Fitting a helical minibinder to UPF0102 protein HD598_000795

The chosen site on UPF0102 protein HD598_000795, from Micrococcaceae, posed a mixed chemical problem. Acidic side chains lined a helix beside hydrophobic residues and a proline-rich loop, so a binder had to accommodate both charge and nonpolar surface. All structures and effects described here came from a prediction model and may not reflect real binding.

Target sequence: MGHNQILGADGEELVRDFVEQRGMHVLDRNWRCAQGELDLVAEDVGYLVAIEVKTRSGVGYGHPAEAVNRTKIARLNRLLRAWALEHSRPFSRQRIDVAAVTMKPSAPPSVDYYSGVTL

Starting binder, 80 residues: MSEEERRRLLQAELNRLRQIRITLFTIYYTLLYELEQVEKRGDGAEDREMAKILEEMIETVNGMKGTVRSAKEEVRRKLQ

On the binder's first helix, F25, Y28 and Y29 covered target I6, L7, L14 and M103, while T26, T30 and Y33 met the target's P105–A107 loop. Binder R18 and R21, with K65, K72 and R76 on the second helix, formed salt bridges to target D10, E13, D17 and E20. Each candidate was compared with the parent, the best design up to that point.

According to the model, F25D likely diminished binding greatly. The phenylalanine had rested against target D10, L14 and M103, and the variant could not be placed reliably. Aspartate probably removed nonpolar cover while putting a negative charge beside target D10.

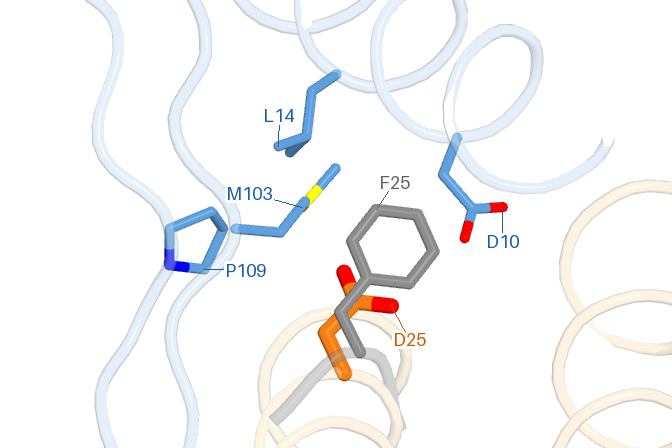
F25D laid onto the parent's pose near target D10, L14 and M103, with the old side chain gray, the new one orange and target residues blue. These views use one predicted model apiece and draw its polar contacts as dashes; the description keeps to bonds found in a majority of the models.

The K65R variant lost much of its predicted affinity. Arginine kept the lysine's salt bridge to target D10, while binder F25 left target M103 and binder R21 reached target L14. Positive charge alone was apparently insufficient, and the broader guanidinium group may have fitted poorly.

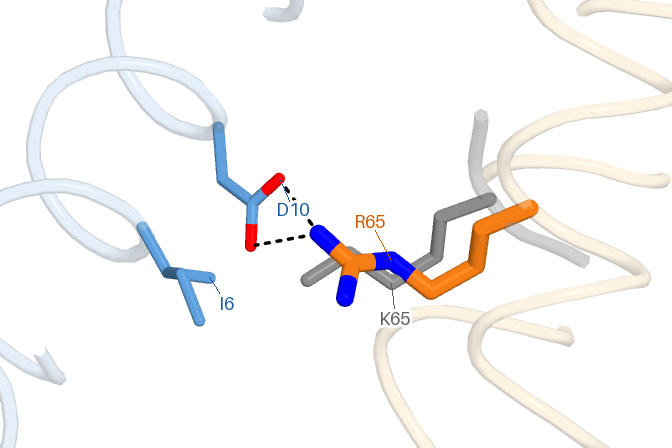
K65R beside target I6 and D10.

The computed effect of Y33I on binding was strongly detrimental. The tyrosine had lain against target V59 and P105, and with isoleucine no dependable complex emerged. A shorter, branched side chain plausibly could not replace the ring's reach and flat surface.

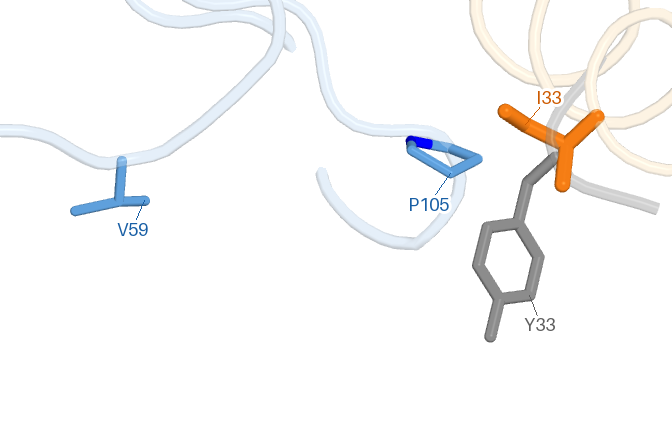
Y33I beside target V59 and P105.

Following K72Y, the binder was predicted to bind more strongly. The lysine's salt bridges to target E13 and D17 gave way to a hydrogen bond with D17, and binder I22 gained contact with target P108 and P109. Binder R21 already paired with the same two acids, so a second cation may have been redundant. This candidate became the parent.

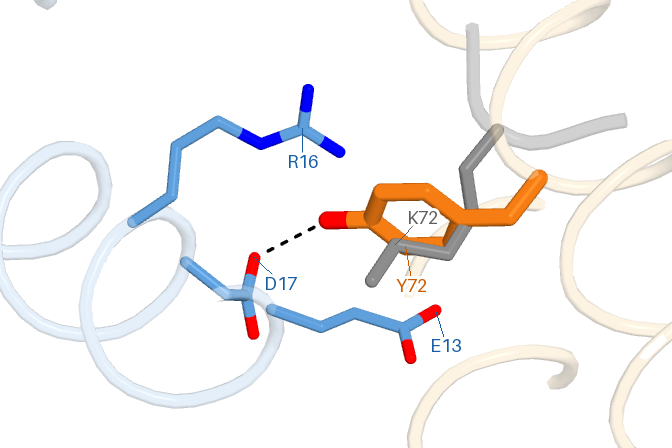
K72Y among target E13, R16 and D17.

The modelled interface for F25Y/K65N/R76E was far worse than the parent's. No trustworthy arrangement was found. The changes added a hydroxyl at the hydrophobic patch, removed the lysine paired with target D10, and reversed the charge facing target E20. Any of them could have been responsible.

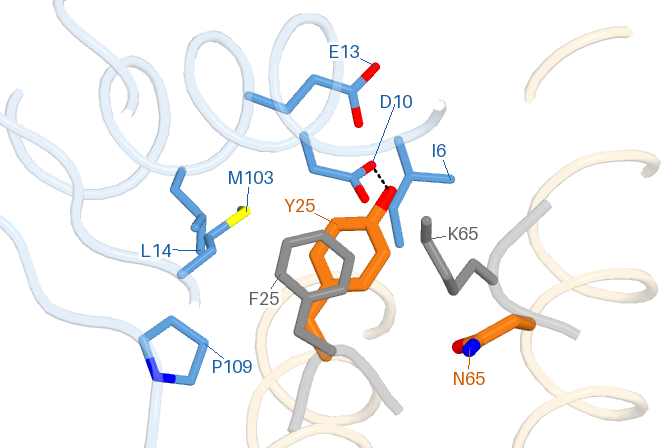
F25Y/K65N near target D10, L14 and M103.

In the model, A71M likely had little effect on binding. Neither side chain at this second-helix position touched the target consistently. Binder R18 and R21 lost some contacts with the acidic helix, at no evident cost, and the parent was retained.

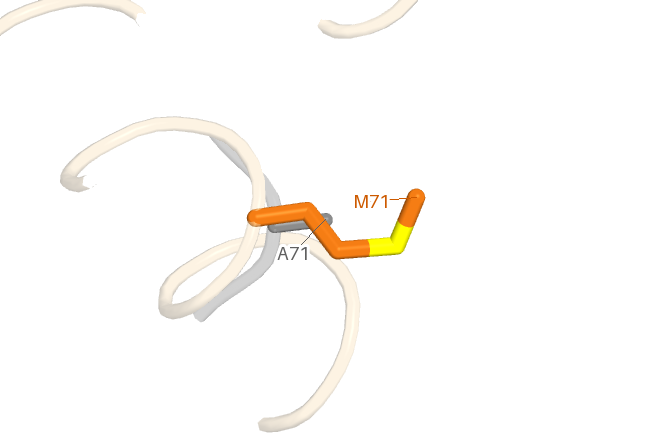
A71M, with no target residue close enough to draw.

The R21Y/T26L/Y29K variant suffered a large loss of predicted affinity. It had no credible placement on the target. In the parent, R21 had paired with target E13 and D17, T26 had hydrogen-bonded to the backbone of target A107, and Y29 had covered target L7 and M103 while hydrogen-bonding to D10. Lysine seemed ill suited to that nonpolar patch, but its share of the damage was not isolated.

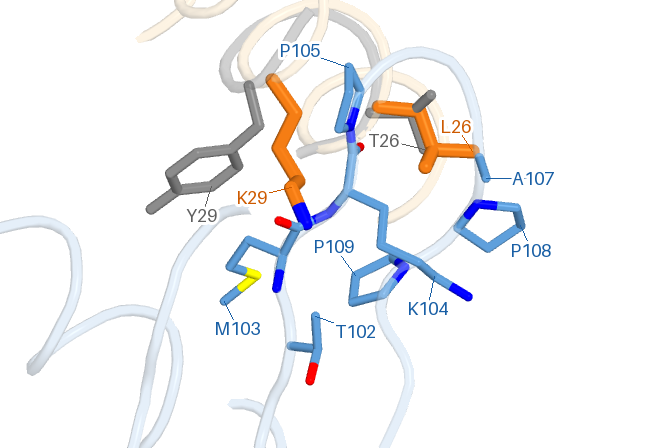
T26L/Y29K laid onto the parent's pose near target M103, P105 and A107.

The effect of R21M on modelled binding was severely unfavorable. The arginine had both leaned on and formed salt bridges with target E13 and D17, and the variant's position was uncertain. With tyrosine at binder position 72, methionine probably left those acids short of a positive partner.

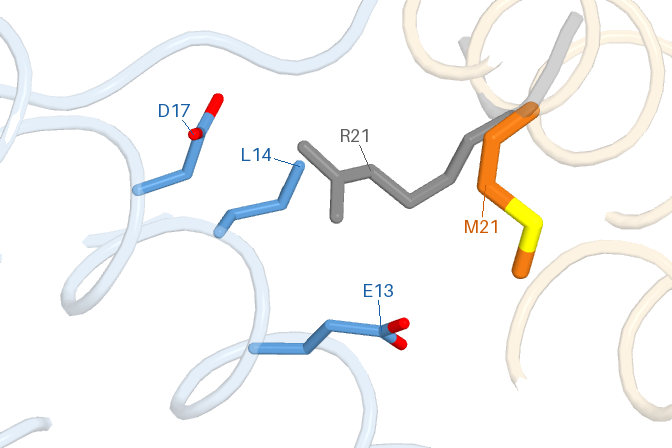
R21M laid onto the parent's pose near target E13, L14 and D17.

After K65Q, the binder was expected to bind far more weakly. The model could not settle on a complex. Neutral glutamine cannot reproduce the salt bridge to target D10, and together with the arginine result this suggested that both the charge and the shape of lysine mattered.

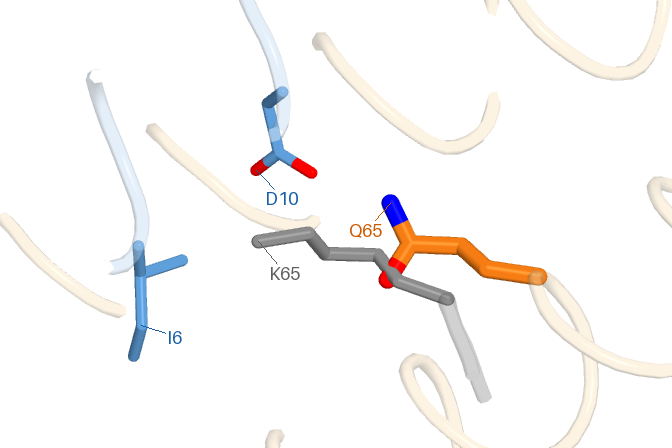
K65Q beside target I6 and D10.

For N62S, the predicted interface was worse than the parent's. The asparagine had only grazed target I6, and serine made no lasting contact. Binder I22 also lost target P108, while binder Y29 gained packing against target D10. These small shifts did not clearly explain the decline.

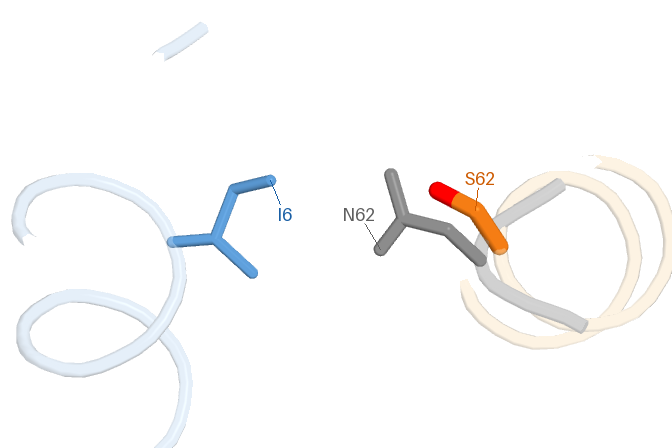
N62S near target I6.

By the model's account, L32W likely weakened binding considerably. Tryptophan touched target H3, as leucine had, but binder Y29 gained contacts with target K104 and P105, and binder R18 and R21 lost contacts with target D17. The bulky ring may have nudged the first helix out of place.

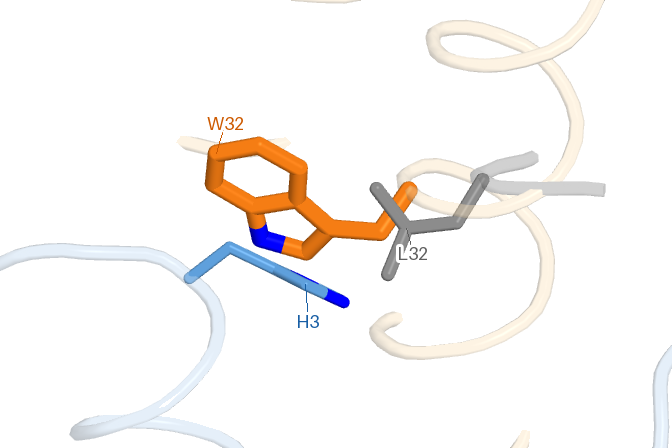
L32W beside target H3.

The T23V variant roughly kept its predicted affinity. Neither residue engaged the target steadily, so exchanging a hydroxyl for a methyl presumably mattered little. Binder R18 and R21 lost contacts with target D17 here too, a caution against blaming those losses alone for the L32W result. The change was not kept.

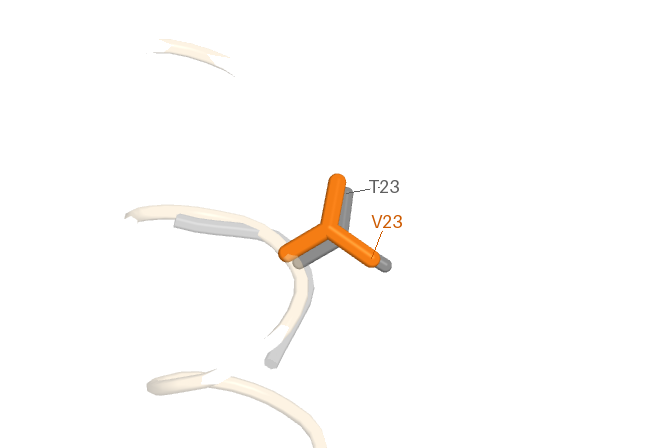
T23V, with no target residue close enough to draw.

The computed effect of T26S/N62Y/E73L was highly detrimental. No convincing complex remained. The changes trimmed the threonine against target S106 and A107, put a large ring near target I6, and removed a salt bridge to target R16. Their contributions could not be separated.

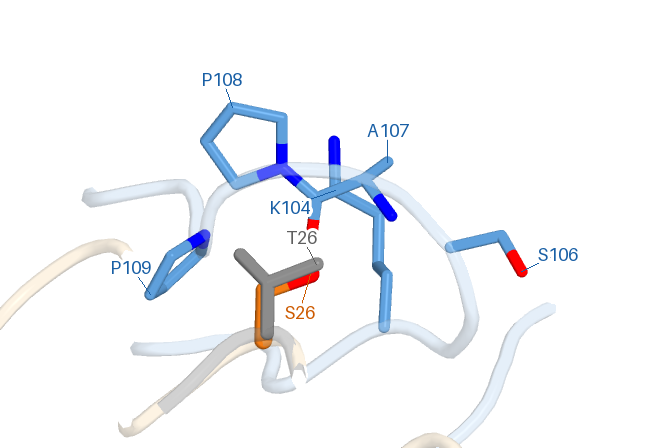
T26S laid onto the parent's pose near target S106, A107 and P108.

With T26I, the binder was predicted to bind about as strongly as before. Isoleucine gave up the hydrogen bond to the backbone of target A107, but still lay against S106 and A107 and also reached P108. The extra packing may have offset the lost bond. The parent kept threonine.

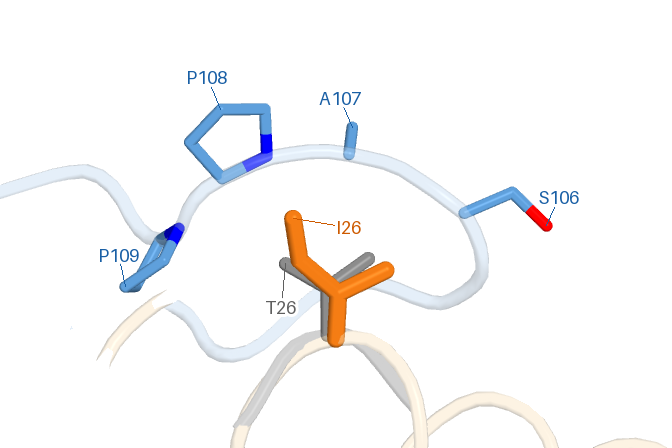
T26I against target S106, A107 and P108.

The modelled interface for Y72F was better than the parent's. Phenylalanine packed against target D17 instead of hydrogen-bonding to it. Binder R76 gained a salt bridge to that aspartate, and binder R21 reached target L14. The hydroxyl was evidently dispensable, and removing it may have freed the acid for arginine. This candidate became the parent.

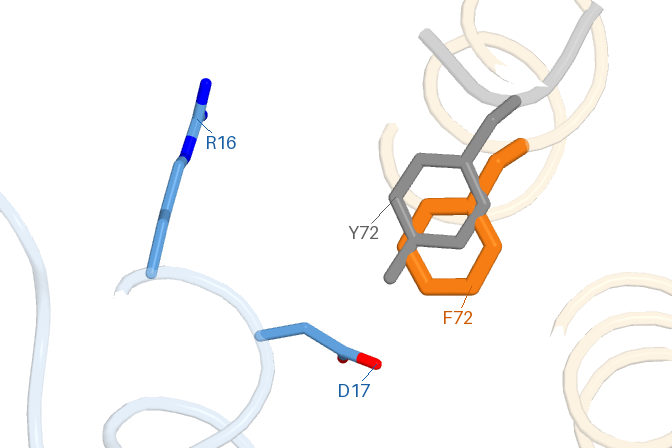
Y72F beside target R16 and D17.

The model suggested that S2T likely left binding unchanged. Both residues sat in the binder's N-terminal loop without steady target contact, and the interface stayed the same. The change was not carried forward.

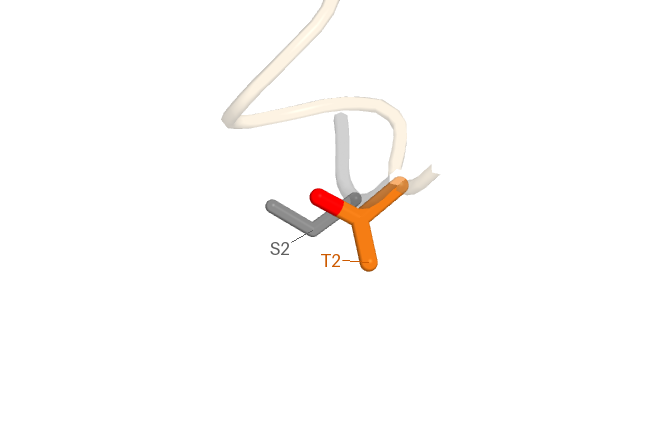
S2T, with no target residue close enough to draw.

The Y28F/D47N/F72K variant lost a great deal of predicted affinity. Binder position 28 still touched target I6, and position 47 remained off the interface. The restored lysine formed a salt bridge to target D17, while binder R21 lost its hold on both that acid and target L14. Competition between the two cations was plausible, although the other changes could have contributed.

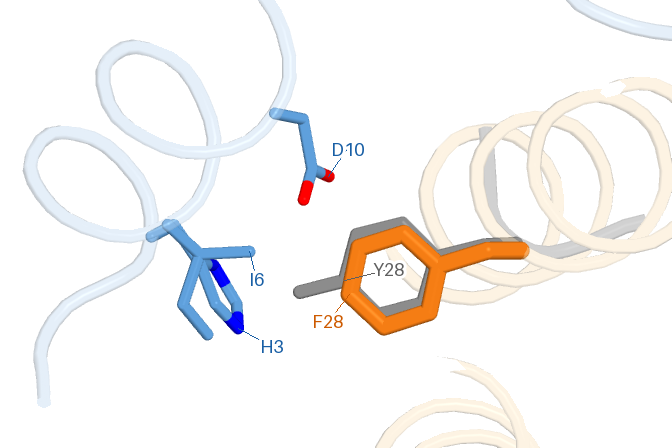
Y28F near target H3, I6 and D10.

The predicted effect of R21I/F72K/V75I on binding was favorable. Isoleucine at binder position 21 only brushed target E13 and D17, and K72 took over the salt bridges to both. Binder R18 gained a bridge to target E20 and binder R76 one to target E13, although binder I22 left the target's prolines. Position 75 made no steady contact before or after. Unlike R21M, this candidate replaced the cation it removed, which may explain the difference, but no single change could be credited. It became the parent.

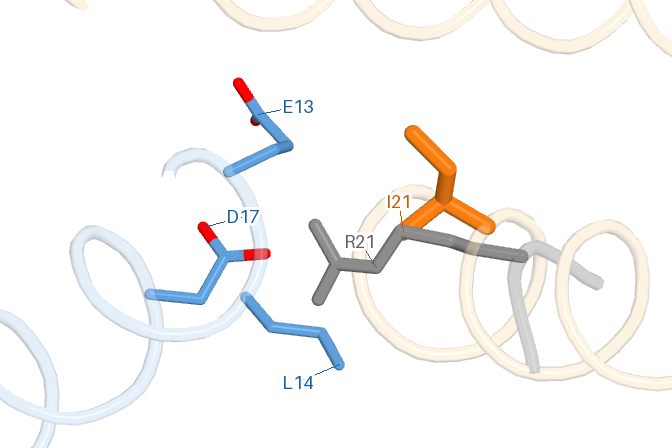
R21I near target E13, L14 and D17.

That candidate was the best overall, with a confidently modelled interface and far better predicted binding than the start. Because position 72 had returned to lysine, it differed from the starting binder only by R21I/V75I.

Final binder: MSEEERRRLLQAELNRLRQIIITLFTIYYTLLYELEQVEKRGDGAEDREMAKILEEMIETVNGMKGTVRSAKEEIRRKLQ

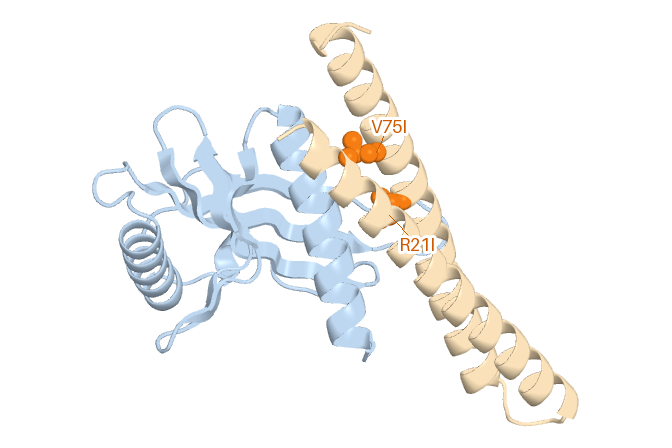
The final complex, with the target pale blue, the binder pale orange and side chains that differ from the start as orange spheres.

The predictions favored an aromatic first helix flanked by well-placed positive charges. Binder F25 covered target L14 and M103, Y29 covered target L7 and M103, and Y33 met target P105, although Y29 was never changed alone. Binder position 26 accepted threonine or isoleucine against the target loop. Target D10 was best served by lysine at binder position 65, while binder R18, R69 and R76 supplied further salt bridges along the acidic helix. For target E13 and D17, the predictions appeared to favor a cation at binder position 21 or 72 over both or neither: arginine at 21 with an aromatic ring at 72 or, best of those tried, isoleucine at 21 with lysine at 72, alongside I75. They disfavored aspartate at binder position 25, tryptophan at 32, isoleucine at 33, serine at 62, and arginine or glutamine at 65.